The target's only tryptophan sits on a helix at the binding site, in a patch that also holds several alanines, a glutamate and an aspartate. The target was a helix-turn-helix transcriptional regulator from Streptomyces, and the binder was a 121-residue nanobody.

Target sequence: MPRVPPPDPRLLARRRRIGRRMFAARTHANLTQQWLAEAAGMDRSDYQRIEYGIVSPRLDTLLTLADALGVPLSELVREDDDRPEVPGSGS

Starting nanobody: EVQLVESGGGVVQPGGSLRLSCAASGFTFDFTLMSWVRQAPGKGPEWVSYIGASGILIRYADSVKGRFTISRDNSKNTLYLQMNSLRPEDTALYYCAKPKPIPGSLRFDLSSQGTLVTVSS

Structure prediction before any mutation:
């Protein structure tokens, strides 16, 4: 009988990275958590759990939040900023 | 400078249709959630609908659900409101608006002239 295993720590770290990007986009636009939650049709506490990486939002929820923030989803989900530059990449 | 210019208002019979347009300039329209707000004579402003930057997030006031459709064309910096099955209570000055950039709950600036919609027989 299959069981769903606990999330991989790397998966949790990636979720929290998305949350940090959401925080950055929101604060750059000078928006409150309350504002964004209301725009997306959710409670502030539910939004806060997403922003802090505590819960895994559905894809449609991420698309809705990106649309309210005015950024493409790619801005929220990219992972290249936390990686060190690869030696010998040129320039 | 931010400019929002509404058009498309007029006089229409109950049950009729109108399409409002809002030409936007002076800000990054395609990165901005946009709203329609209306104000009937002698009443305070009433939020009607809003649409997210790319048109995925769409919300309507209960009073207009099923009758009004908000849309946008980011290539033309234009916001639209298609109003069908109009009723006398839809009579109002209609404004397009962008969110206030201040802390707190979702609020909209009414800094434009608006376009008048009159629904009467």

All structures and changes in binding described here were computed, not measured. Numbering runs sequentially along each chain, without an antibody scheme. Each candidate was made from, and compared with, the best design so far, called the template.

At the start, binder residues 53 to 57 gathered around target Asp67, while binder Leu33, Pro99 and Leu106 rested against target Trp35.

## Candidate 1: position 106

The predicted outcome for leucine 106 to proline was a loss in binding. Leu106 had lain against target Trp35, Glu38 and Ala39, its backbone hydrogen-bonded to Glu38. The variant could not be placed reliably on the target. Proline lacks both leucine's reach and a backbone NH, and either may have mattered.

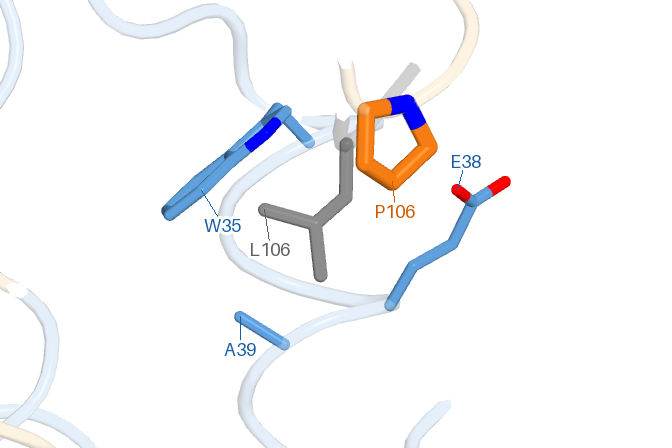
Leucine 106 to proline beside target Trp35, Glu38 and Ala39, with the old side chain gray, the new one orange and target residues blue. Dashes in these pictures mark polar contacts in a single prediction; some don't hold up in repeat predictions, and the text doesn't count them.

## Candidate 2: position 54

With serine 54 changed to histidine, expected binding was on par with the template's. Both residues hydrogen-bonded to target Asp67 through the backbone, but only serine added a side-chain bond, which therefore seemed dispensable. Serine stayed.

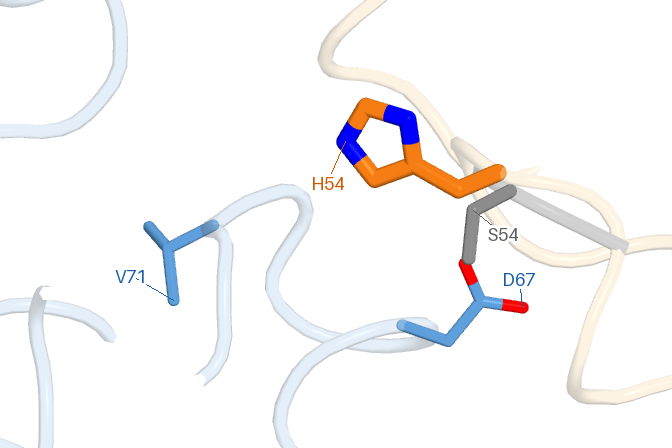
Serine 54 to histidine, with target Asp67 and Val71.

## Candidate 3: position 107

Arginine 107 to proline was predicted to disfavor binding. Arg107 had only grazed target Trp35, yet the variant had no dependable bound arrangement. Proline may have distorted the loop carrying binder Leu106.

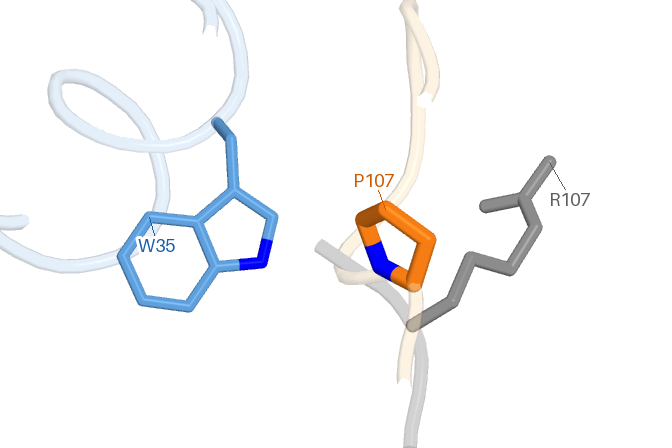
Arginine 107 to proline, with target Trp35.

## Candidate 4: position 106

For leucine 106 to isoleucine, the computed verdict was a loss. Leucine's fit against target Trp35, Glu38 and Ala39 gave way to an uncertain placement. The two residues are similarly hydrophobic, so isoleucine's branching near the backbone was the likelier problem.

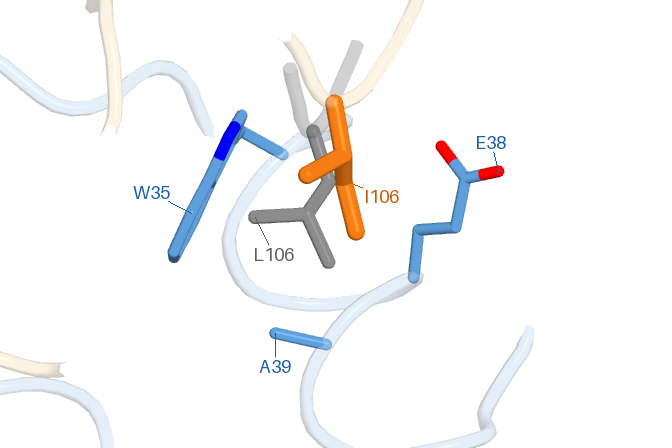
Leucine 106 to isoleucine, with target Trp35, Glu38 and Ala39.

## Candidate 5: position 56

With isoleucine 56 to valine, modelled binding was essentially unaffected. Valine kept the packing against target Leu63 and Asp67 and the backbone bond to Asp67, suggesting that the extra methyl group added little. Binder Ser105 lost its hydrogen bond to target Glu38 without evident cost. The template was unchanged.

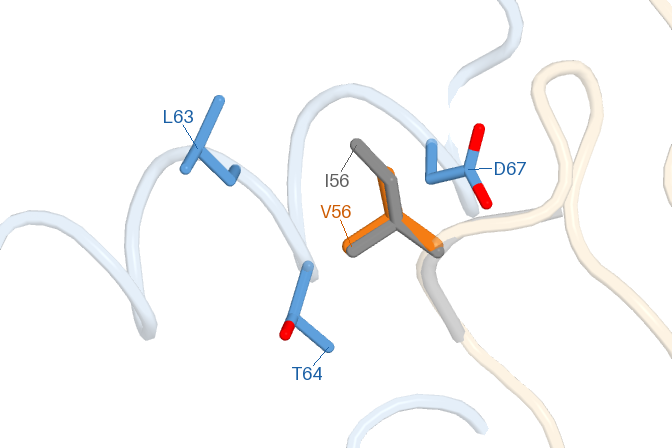
Isoleucine 56 to valine, with target Leu63, Thr64 and Asp67.

## Candidate 6: position 106

Relative to the template, leucine 106 to tyrosine gave a predicted loss. No trustworthy complex emerged to replace leucine's contacts with target Trp35, Glu38 and Ala39. Tyrosine's length or polar tip may have suited that surface poorly.

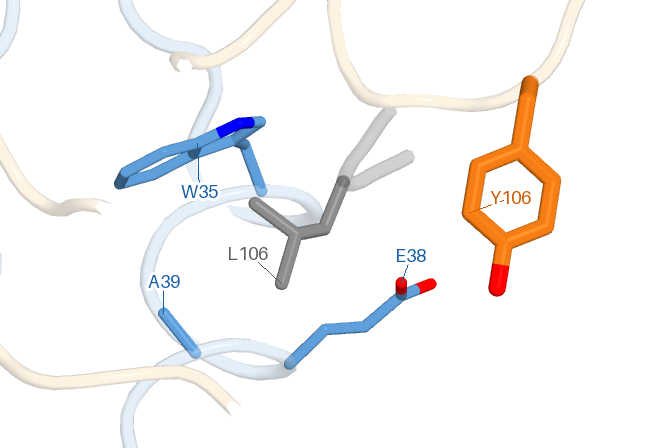
Leucine 106 to tyrosine, overlaid on the template's pose, with target Trp35, Glu38 and Ala39.

## Candidate 7: position 52

The glycine 52 to tyrosine variant was expected to bind more weakly than the template. Gly52 had just brushed target Asp67, and the variant's position on the target was unclear. A large ring here probably crowded the target or displaced the binder loop around Asp67.

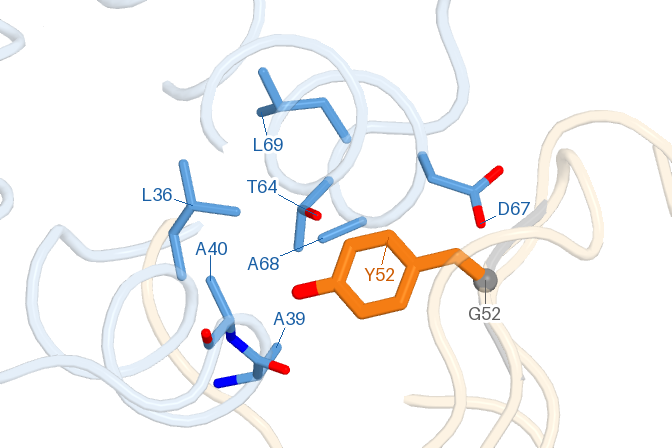
Glycine 52 to tyrosine, overlaid on the template's pose, with target residues including Ala39, Thr64, Asp67 and Ala68.

## Candidate 8: positions 102 and 106

Together, isoleucine 102 to glycine and leucine 106 to phenylalanine favored predicted binding. Ile102 had made no lasting contact, whereas Gly102 formed a backbone-to-backbone hydrogen bond with target Asn30, perhaps helped by glycine's flexibility. Phe106 covered target Trp35, Glu38 and Ala39 as leucine had, offering the tryptophan an aromatic partner, but lacked the backbone bond to Glu38.

Binder Leu57 also lost its packing against target Ala39, and binder Ser105 its bond to Glu38. Neither substitution was tested alone, so the credit could not be divided. Both entered the template.

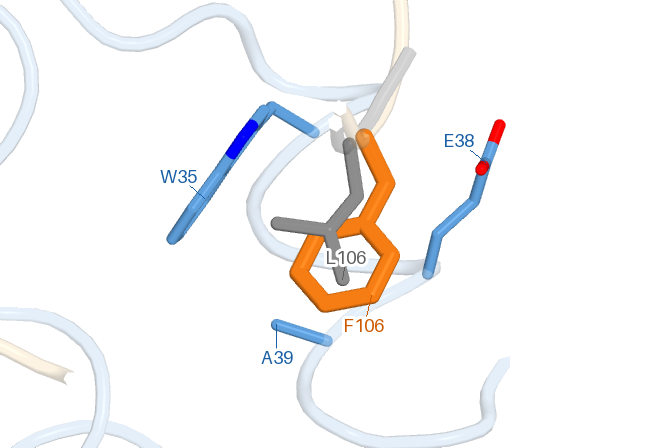
Leucine 106 to phenylalanine, with target Trp35, Glu38 and Ala39.

## Candidate 9: positions 55 and 56

Glycine 55 to valine was paired with isoleucine 56 to threonine, and the computed verdict was a large loss. Both original backbones had bonded to target Asp67, with Ile56 also lying against Leu63. The variant found no convincing placement. Valine may have strained the turn, or threonine weakened a nonpolar contact, but their effects were not separated.

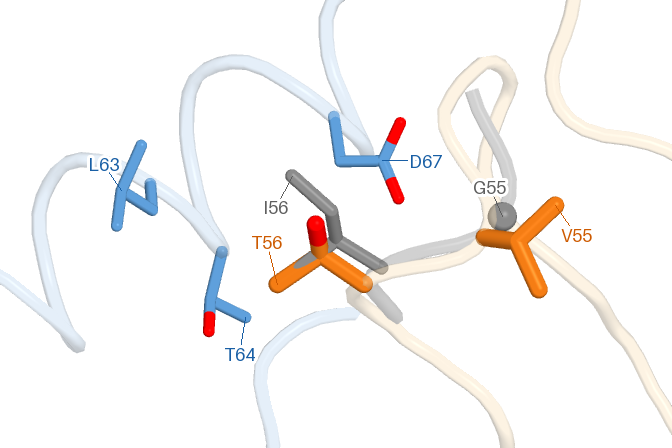
Glycine 55 to valine and isoleucine 56 to threonine, with target Leu63, Thr64 and Asp67.

## Candidate 10: position 57

On changing leucine 57 to glycine, predicted binding suffered badly. Leu57 had nestled against target Thr64, Asp67 and Ala68, with a backbone bond to Asp67. Without its side chain the complex was uncertain, plausibly because glycine removed packing and loosened the loop.

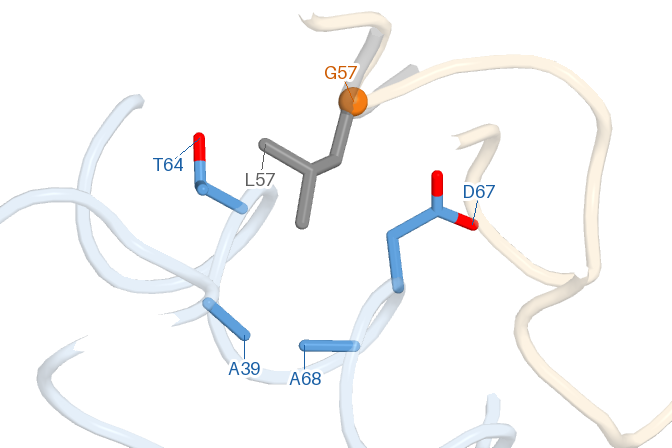
Leucine 57 to glycine, overlaid on the template's pose, with target Ala39, Thr64, Asp67 and Ala68.

## Candidate 11: position 107

The modelled outcome for arginine 107 to isoleucine was a loss. In this template, Arg107 made a backbone hydrogen bond to target Trp35, which isoleucine merely skimmed. Its branched side chain may have shifted the backbone. Binder Ser105 regained its bond to target Glu38, but that did not compensate.

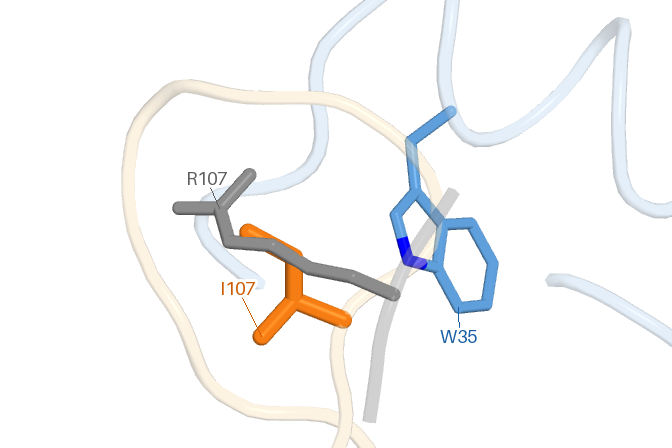
Arginine 107 to isoleucine, with target Trp35.

## Candidate 12: position 106

For phenylalanine 106 to tyrosine, expected binding was far weaker than the template's. Phenylalanine had settled against target Trp35, Glu38 and Ala39, while tyrosine again left the complex poorly defined. The only addition was a hydroxyl, which presumably lacked room or a bonding partner.

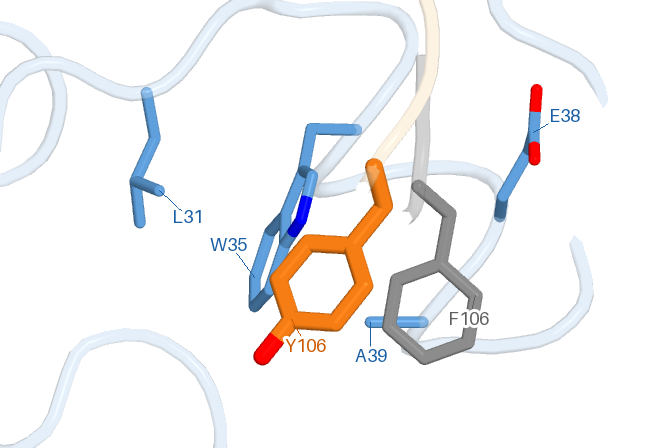
Phenylalanine 106 to tyrosine, overlaid on the template's pose, with target Leu31, Trp35, Glu38 and Ala39.

## Candidate 13: position 31

Phenylalanine 31 to histidine was predicted to favor binding. Both residues made only glancing contact with target Leu69 and Gly70, so the contacts did not explain the gain. His31 was carried forward.

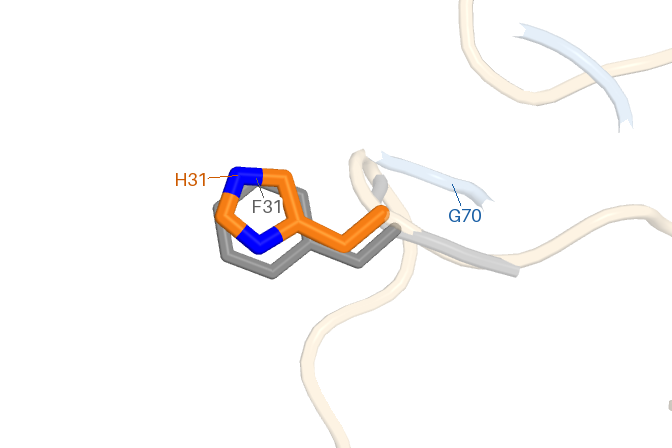
Phenylalanine 31 to histidine, with target Gly70.

## Candidate 14: positions 56 and 105

For isoleucine 56 to tyrosine with serine 105 to isoleucine, the predicted verdict was a loss. Tyr56 kept the contacts with target Leu63 and Asp67 and added Thr64. Ser105 had lightly touched target Gln34, Trp35 and Glu38, whereas Ile105 brushed only Trp35. Binder Gly102 lost its bond to target Asn30, a possible cause that could not be assigned to either substitution.

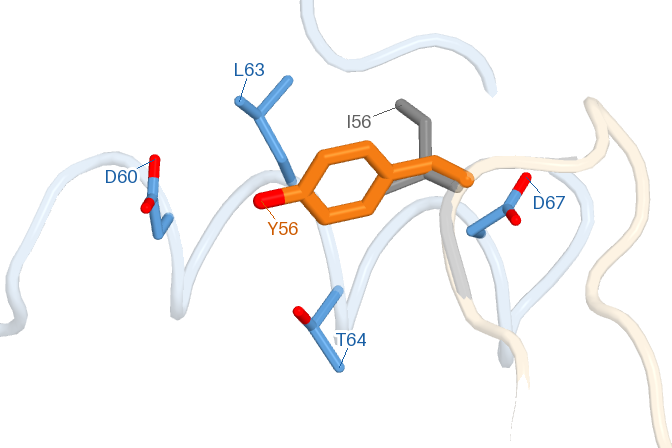
Isoleucine 56 to tyrosine, with target Asp60, Leu63, Thr64 and Asp67.

## Candidate 15: position 59

With arginine 59 to tyrosine, computed binding suffered heavily. Arg59 had hydrogen-bonded to the backbone of target Ala40, and the variant could not be positioned with confidence. A rigid ring probably could not reproduce arginine's long, flexible reach.

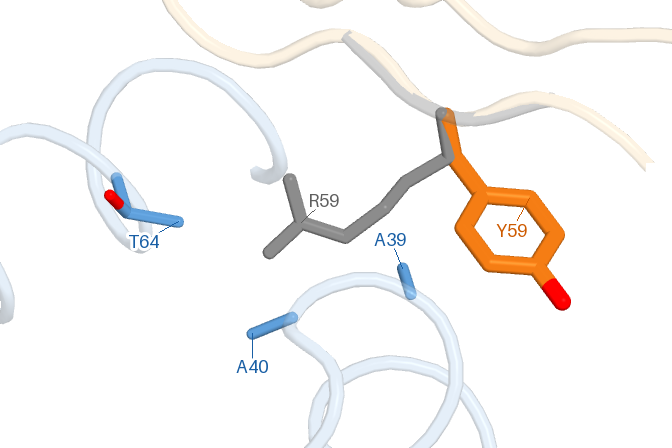
Arginine 59 to tyrosine, overlaid on the template's pose, with target Ala39, Ala40 and Thr64.

## Candidate 16: position 107

Against the template, the predicted outcome for arginine 107 to serine was a gain. The backbone bond to target Trp35 persisted, so the contacts offered no clear cause. A small side chain may have accommodated the loop more easily than arginine, proline or isoleucine did. Ser107 was kept.

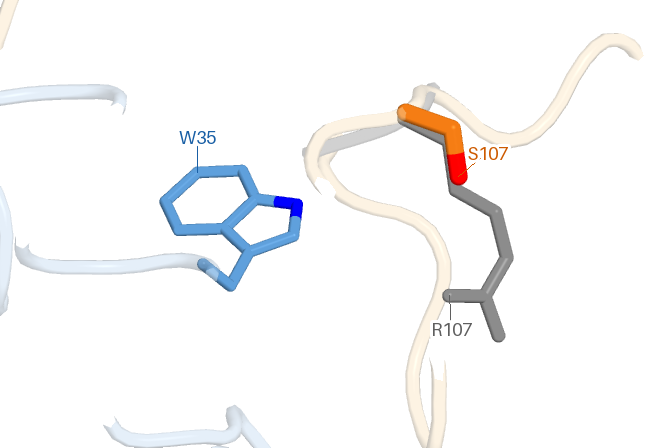
Arginine 107 to serine, with target Trp35.

## The resulting design

Candidate 16 was the best overall, with predicted binding far better than the start's. It carried phenylalanine 31 to histidine, isoleucine 102 to glycine, leucine 106 to phenylalanine and arginine 107 to serine. In its confidently modelled interface, binder His31 rested against target Gly70, and binder Phe108 joined the residues around target Trp35.

Final nanobody: EVQLVESGGGVVQPGGSLRLSCAASGFTFDHTLMSWVRQAPGKGPEWVSYIGASGILIRYADSVKGRFTISRDNSKNTLYLQMNSLRPEDTALYYCAKPKPGPGSFSFDLSSQGTLVTVSS

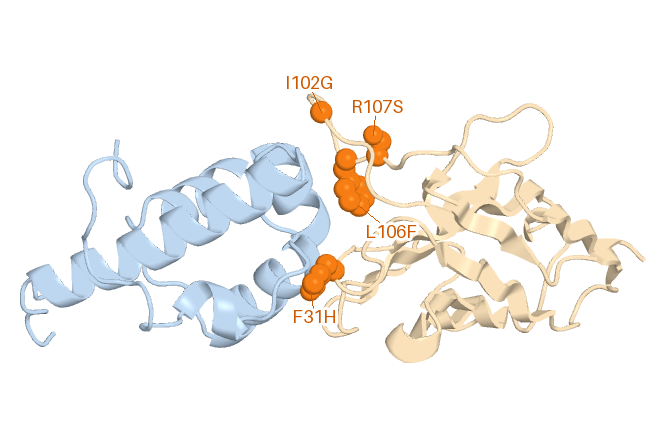
The whole final complex, with the target pale blue, the binder pale orange and side chains that differ from the start as orange spheres.

## What the target wants

The predictions favored a binder that held two target residues. Asp67 took hydrogen bonds from the backbone of binder residues 53 to 57, supported by glycine at 52, isoleucine or valine at 56 and leucine at 57. Trp35 was surrounded by nonpolar binder residues Leu33, Pro99, Phe106 and Phe108, with Phe106 favored in combination with Gly102. Elsewhere on the binder, the predictions preferred histidine at 31, arginine at 59 and serine at 107.

They disfavored tyrosine at 52 or 59, removal of the side chain at 57, and valine at 55 combined with threonine at 56. They also ran against tyrosine at 56 combined with isoleucine at 105, proline or isoleucine at 106 or 107, and a hydroxyl on the ring at 106.